The target is glycine cleavage system H protein from Pancrustacea.

Target sequence: MRGLATLWKGVSRSFSVSSRLSQPLFFSEKHEWVDYDSGSDVATVGITDYAQAALGDIVYVQLPESDTKIKMGEECGALESVKAASELYSPISGIVVDKNVAVEDAPALINTSPEMDGWLFKLKIDATSTGDVKKLMTQDEYKKFLESQEADH

Starting binder sequence: PLSPAELLERLKADPALASPAEFVILYAEVGGTDPAELDRQLKEYSRVYRAWRAREMAKRRARQ

The predicted pose of the binder on its target:
């Protein structure tokens, strides 16, 4: 299955996936993560491990269609388990350029790989929307946010 | 009392009645017991529901 055109003796670091490895995730208070690639101005959106655990086994997902223009905070889909249902909101503004059809076909992928293969949709964002990313939490801020919710005991 | 097949056909005709997650619950309530049948029917209903909901969302956006 190794699709490398040239077969160097294990020289191939997984270089072509640098966006995944070099870009920190950002987080919303609605438990969405954002992987923003500033080179392409494409943002990938999913839900956090905390969110998938709170929902339980997801049996249905509705994702936004390509070319839909979405405003930050706007409802754009749904995630459903037998235990709970949650509207999917976009943490940033943009135009949908992709959705993860694998999770539409097999929603449990969101439970098993929420922050990797279980991504939900991709947005092309413009200069007026790059500021939305700055309003999101870093991973350390999100961890503190989760702890503050649990401290309410 | 409805059978699982009758439930599926009613929901396909009027998706506003129940979501796919609600279908999983209703399948058991109408006597469904076969996990492979549930999986197949859930995938079938999910396709119908997703198309219906996409049209509803598009109508809502067009009115804005």
């Amino acid at each position: 299955m190794r699709g490398l055109a040239t077969l160097w003796k294990g020289v191939s670091r997984s270089f072509s996936v640098s966006s995944r490895l070099s870009q920190p995730l950002f987080f919303s208070e609605k438990h969405e993560w954002v992987d923003y690639d500033s080179g392409s101005d494409v943002a990938t959106v999913g839900i956090t491990d905390y969110a998938q655990a709170a929902l339980g086994d997801i049996v249905y997902v509705q994702l936004p269609e390509s070319d839909t223009k979405i405003k930050m905070g706007e409802e754009c889909g749904a995630l459903e388990s037998v235990k709970a249902a949650s509207e999917l909101y976009s943490p940033i503004s943009g135009i949908v350029v992709d959705k993860n059809v694998a999770v539409e076909d097999a929603p449990a992928l969101i439970n098993t790989s929420p922050e990797m293969d279980g991504w939900l949709f991709k947005l092309k964002i413009d200069a007026t929307s790059t500021g939305d990313v700055k309003k999101l939490m870093t991973q350390d801020e999100y961890k503190k946010f989760l702890e503050s919710q649990e401290a309410d005991h | 009392p409805l059978s699982p097949a009758e439930l599926l056909e009613r929901l396909k005709a009027d998706p506003a009645l129940a979501s796919p997650a609600e279908f999983v619950i209703l399948y058991a309530e109408v006597g469904g017991t076969d996990p492979a049948e549930l999986d197949r029917q859930l995938k079938e209903y999910s396709r119908v529901y997703r198309a219906w909901r996409a049209r509803e969302m598009a109508k809502r956006r067009a009115r804005q």

All structures and binding outcomes here are computed predictions, and none has been measured in an experiment.

What does R53Y do to the starting binder? R53, in the binder's third helix, rests against target Q62 and forms a salt bridge with E75. The mutant scores far below the parent, meaning the best design so far, and has no reliable predicted pose. Tyrosine lacks a positive charge, so losing the pairing with an acidic neighbor is a likely cause.

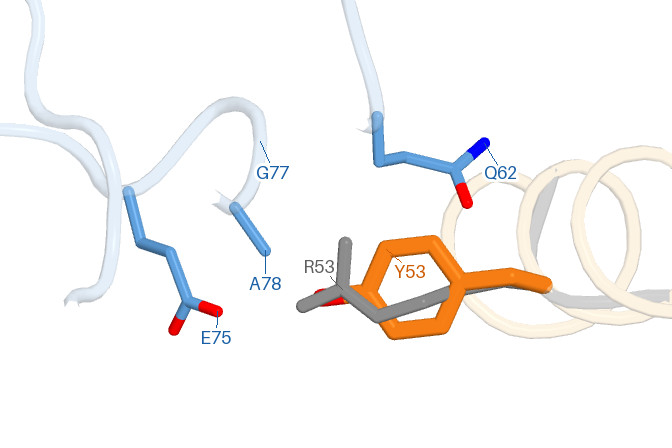
R53Y overlaid on the parent's pose near target Q62 and E75, with the old side chain gray, the new one orange and target residues blue. Only one of the repeated predictions is pictured each time, with dashes for its possible hydrogen bonds; the discussion ignores those that don't recur across predictions.

How does P20L fare? P20, in the binder's second helix, lies against target Y60. This mutant also scores far below the parent, and its placement is uncertain. Proline's compact ring may suit the aromatic surface, or restrain the backbone, in a way that a longer, flexible leucine cannot.

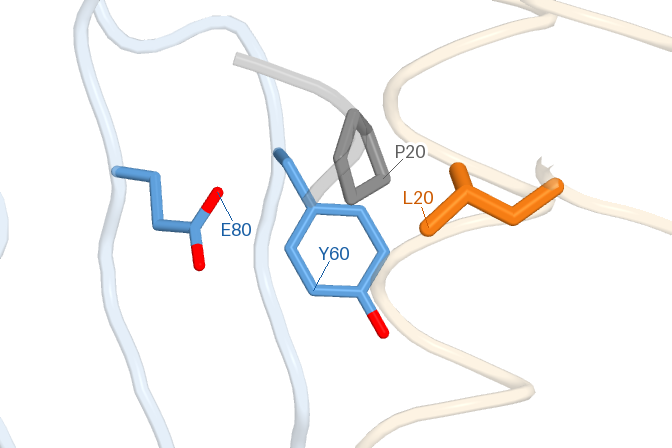
P20L overlaid on the parent's pose, beside target Y60 and E80.

What about S19A+R50F? The binder's loop residue S19 hydrogen-bonds to target E80. R50, in the third helix, lies against target Y60 and E104, forms a salt bridge with E104, and makes hydrogen bonds involving backbone atoms with V61, Q62 and E104. The pair scores far below the parent, with no dependable pose. Both replacements remove polar groups that the interface uses, so either could be responsible.

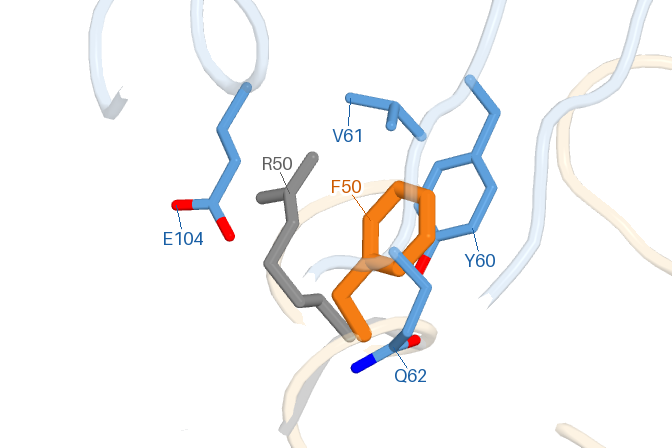
R50F overlaid on the parent's pose, with target Y60, V61, Q62 and E104.

What comes of A21G+V24I+Y49F? In the binder's second helix, A21 touches target E80 and hydrogen-bonds to it through the backbone, while V24 meets V82. Y49, in the third helix, leans on target Y60. The result scores far below the parent and cannot be placed with confidence. Glycine may loosen the helix, but the three effects cannot be separated.

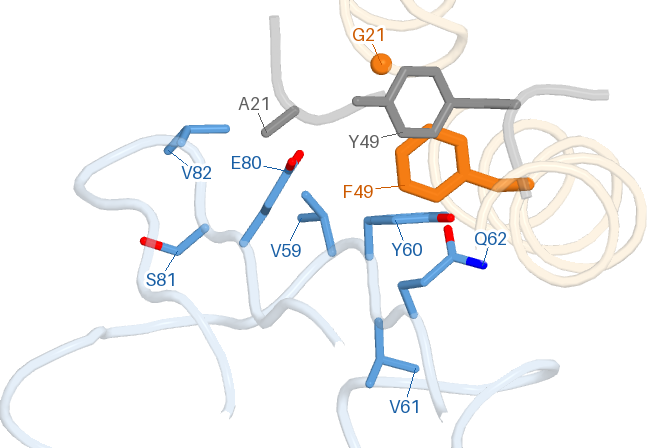
Y49F and A21G overlaid on the parent's pose, near target Y60, E80 and V82.

How does the binder respond to S19G+R50S+R60Y? S19 bonds to target E80, R50 grips the target around Y60 and E104, and R60, late in the third helix, forms a salt bridge with E75. Again the mutant scores far below the parent, without a trustworthy pose. Losing two positive charges and a hydrogen bond plausibly costs too much against this acidic surface.

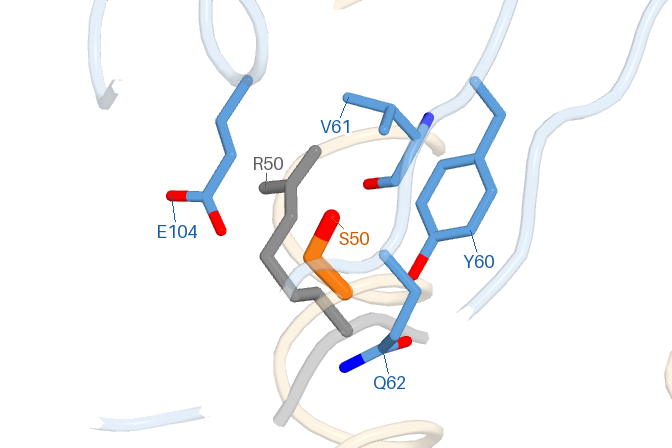
R50S overlaid on the parent's pose, facing target Y60, V61, Q62 and E104.

And S19Y alone? The serine's contact is its hydrogen bond to target E80. This single replacement scores far below the parent, and no clear pose emerges. Tyrosine keeps a hydroxyl but holds it much farther from the backbone, which suggests that this loop position needs a short polar side chain.

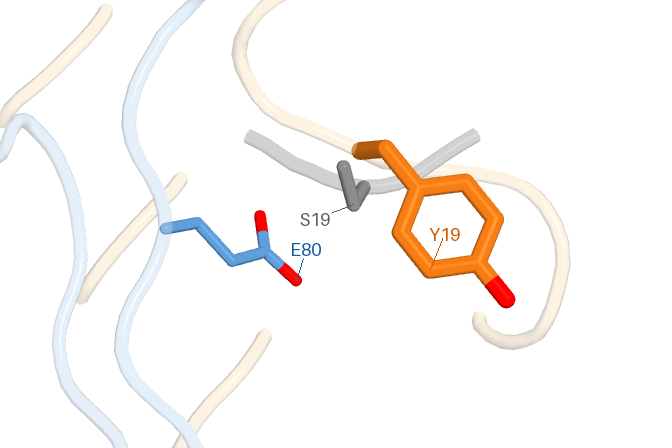
S19Y overlaid on the parent's pose, next to target E80.

What happens with V24T+I25L+R50L? Binder V24 sits against target V82, its neighbor I25 only grazes that residue, and R50 supplies the bonds around E104. The mutant scores far below the parent, its position unresolved. Threonine brings polarity to a nonpolar contact, and leucine cannot reproduce arginine's side-chain bonds; either might explain the drop.

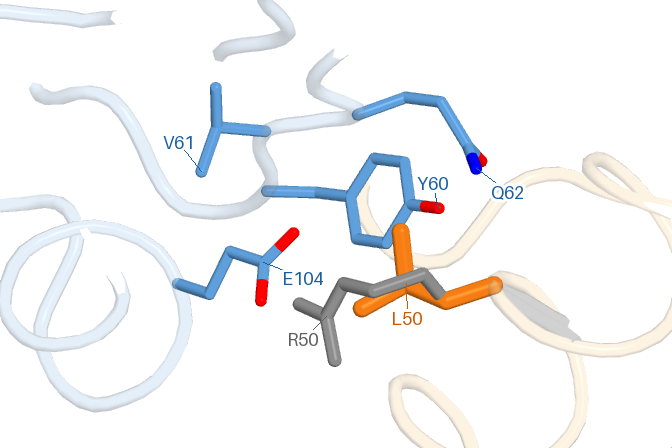
R50L overlaid on the parent's pose, with target Y60, V61, Q62 and E104.

Where does Y49V lead? The binder's Y49 rests against target Y60. The mutant scores above the parent and takes its place. Valine still touches Y60, while binder R53 switches its salt bridge from target E75 to E80, and binder A21 loses its hydrogen bond and close packing with E80. The smaller side chain may leave room for that rearrangement.

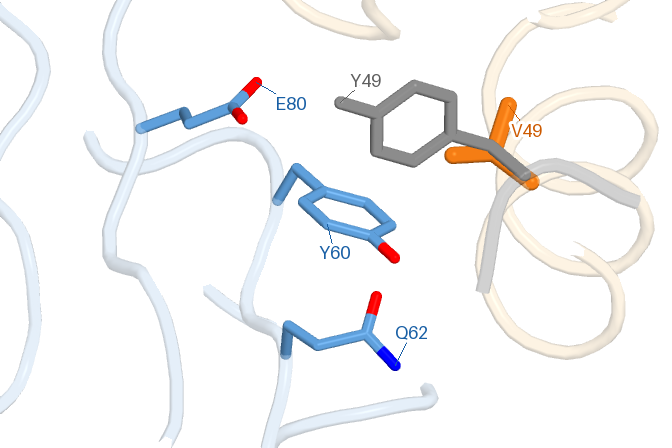
Y49V, with target Y60, Q62 and E80.

What is the effect of A28E+V49F+A51E? Binder V49 touches target Y60, whereas A28 in the second helix and A51 in the third have no lasting target contact. The combination scores far below the parent. F49 still meets Y60 and binder A21 packs against E80 again, but the R53 salt bridge to E80 disappears. Neither glutamate engages the target. The ring may undo the rearrangement, though the added negative charge could also contribute.

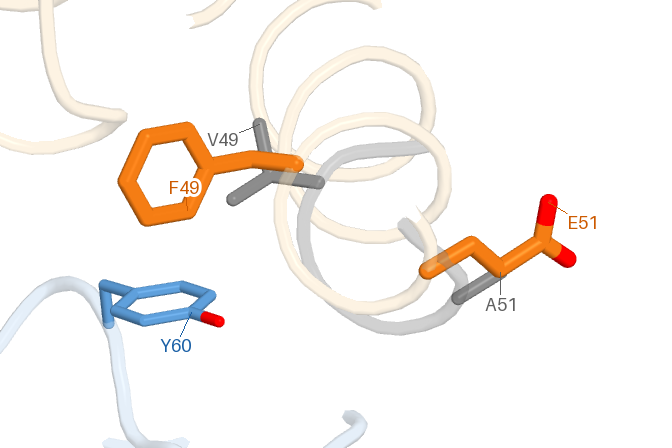
V49F and A51E, with target Y60.

How does P20G+S46P+R53M compare? Binder P20 and S46 both lie against target Y60, and R53 touches Q62 while pairing with E80. This mutant scores far below the parent and yields no reliable pose. Each replacement has a plausible cost: glycine removes a packing surface, proline can disrupt the third helix, and methionine cannot form a salt bridge.

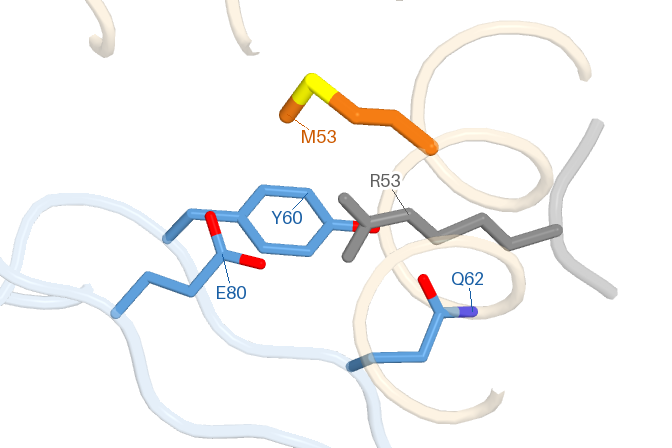
R53M overlaid on the parent's pose, near target Y60, Q62 and E80.

What does R10L+V24I bring? R10, in the binder's first helix, makes no persistent target contact, and V24 packs against target V82. The pair scores above the parent and is carried forward. L10 stays out of the interface, while I24 reaches target V59 as well as V82. Isoleucine's extra carbon probably covers this nonpolar patch better, although R10L may share the credit. The earlier mutant containing V24I also changed positions 21 and 49, so it says little about isoleucine itself.

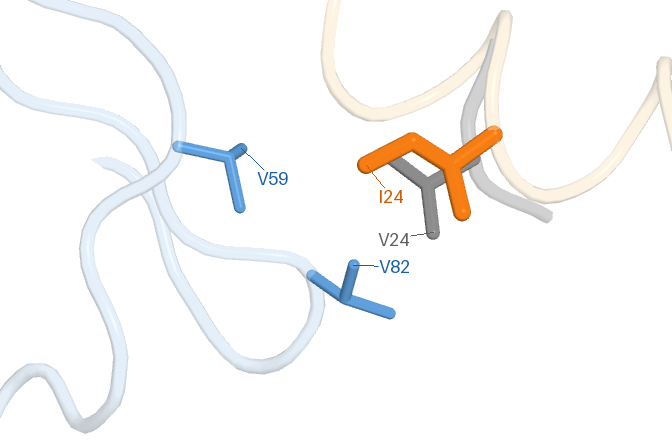
V24I, with target V59 and V82.

What about A13K+V49F? A13, in the binder's first helix, has no regular contact with the target, and V49 meets target Y60. The mutant scores far below the parent, and its pose is uncertain. A ring at position 49 again accompanies a drop, consistent with crowding, but the lysine's effect is not isolated.

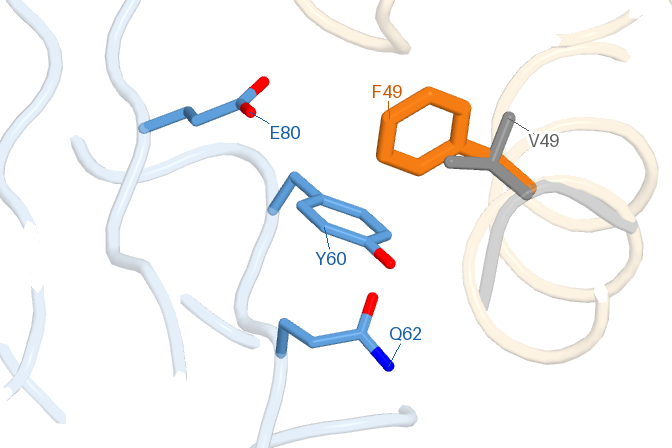
V49F overlaid on the parent's pose, near target Y60, Q62 and E80.

What follows from A21V+K43F+R50H? Binder A21 now only brushes target V59, E80, S81 and V82, and K43 in the third helix just grazes D105. R50 retains its network and also has a backbone hydrogen bond with target Y60. The three together score far below the parent, with no convincing placement. Histidine is shorter than arginine and mostly uncharged, so it probably cannot sustain that network, though the two bulkier nonpolar replacements may matter too.

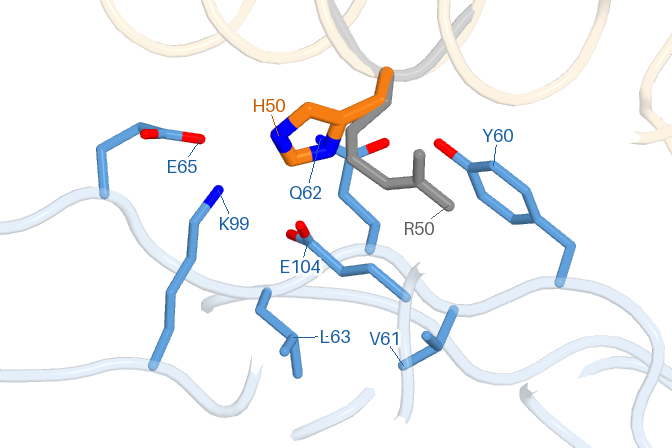
R50H overlaid on the parent's pose, among target residues including Y60, V61, Q62 and E104.

How does A13K+L42N+V49Y turn out? Binder A13 lacks a stable target contact, L42 in the third helix lightly touches target V59, and V49 rests on Y60. This mutant scores far below the parent. Contacts at the replaced positions stay much the same, yet the binder shifts. Its R50 loses the backbone bond with target Y60, A54 leaves E65, and R61 loses a hydrogen bond to the K69 backbone. Restored bulk at 49 may displace the helix, but the other replacements cannot be excluded.

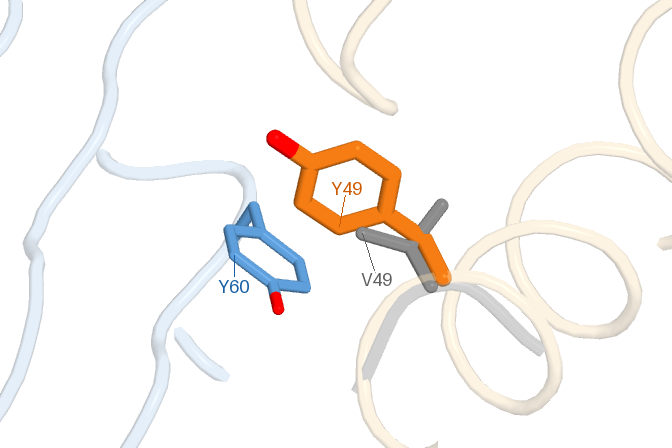
V49Y, with target Y60.

What does A28E+Q41L+L42H do? Neither A28 nor Q41, in the binder's third helix, keeps a contact with the target, and L42 only skims target V59. The mutant scores above the parent and succeeds it. H42 now packs against V59, E28 and L41 remain out of contact, and binder V49 no longer packs on Y60. The histidine ring may fit the surface at V59 better, although no mutant tests it alone. Evidently A28E is tolerated in this setting.

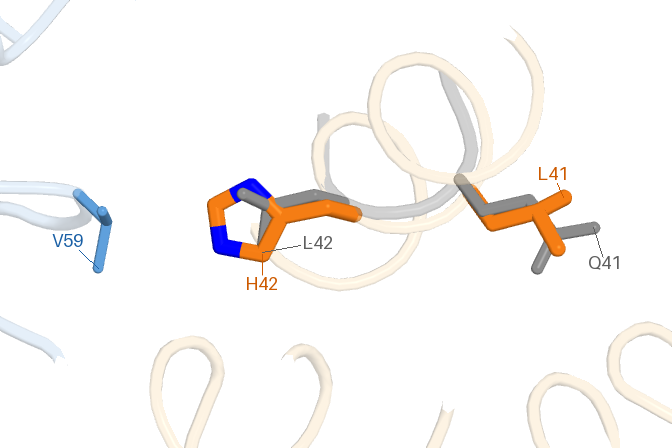
L42H and Q41L, with target V59.

What happens with I25V+R53H? Binder I25 by now packs against target V82, and R53 lies on Q62 with its salt bridge to E80. The pair scores far below the parent, leaving no credible pose. Both side chains get shorter, so valine may fall short of V82, and histidine is unlikely to keep the ionic link to E80.

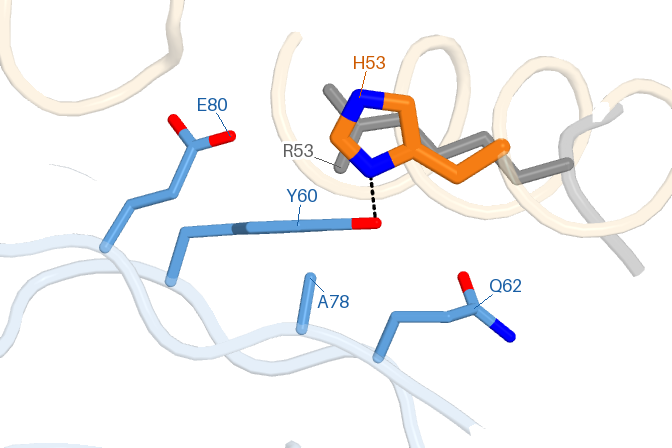
R53H, with target Y60, Q62, A78 and E80.

How does A54M fare? A54, in the binder's third helix, sits against target E65. The mutant scores below the parent, which is retained. Methionine touches the same E65 and gains no new partner, so the contacts do not explain the decline.

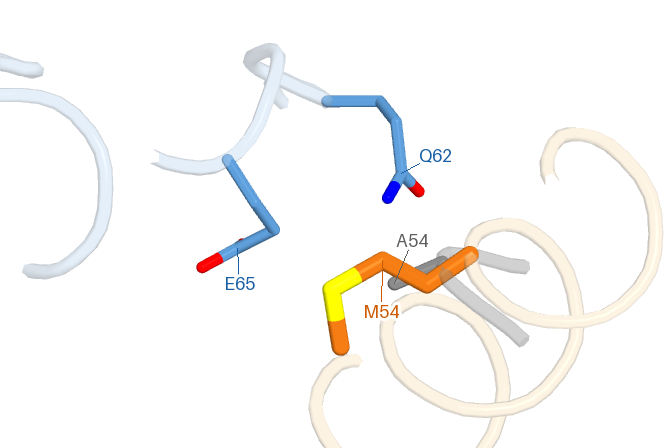
A54M, with target Q62 and E65.

Which design comes out best? It is the one carrying R10L+V24I+A28E+Q41L+L42H+Y49V, which scores far above the starting binder and has a confidently predicted interface.

Final binder sequence: PLSPAELLELLKADPALASPAEFIILYEEVGGTDPAELDRLHKEYSRVVRAWRAREMAKRRARQ

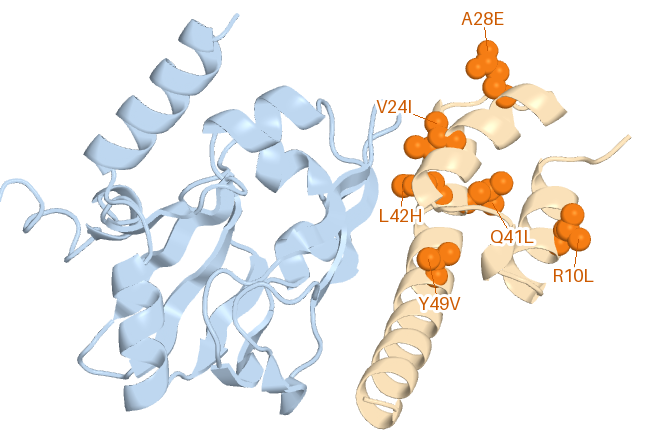
The final complex, with the target pale blue, the binder pale orange and the side chains that differ from the start shown as orange spheres.

What does this target want from a binder? The predictions favor arginines along the third helix, facing its acidic residues. Binder R50 pairs with target E104 and bonds to the strand from Y60 to Q62, R53 pairs with E80 and lies on Q62, and R61 pairs with E74 and touches T68. Every mutant that replaces R50 or R53 scores far below its parent, though only R53Y is tested alone.

Around those charges, the predictions favor close packing by modestly sized side chains. Binder I24 covers target V59 and V82, with I25 also on V82 and H42 on V59. Binder P20 and S46 meet target Y60, A54 meets E65, and M57 meets C76. Position 49 does best with valine, even though it no longer packs on Y60 in the final design.

The changes to avoid, on these predictions, are removing the charge at binder positions 50 or 53, restoring an aromatic ring at 49, and enlarging S19, P20 or A54.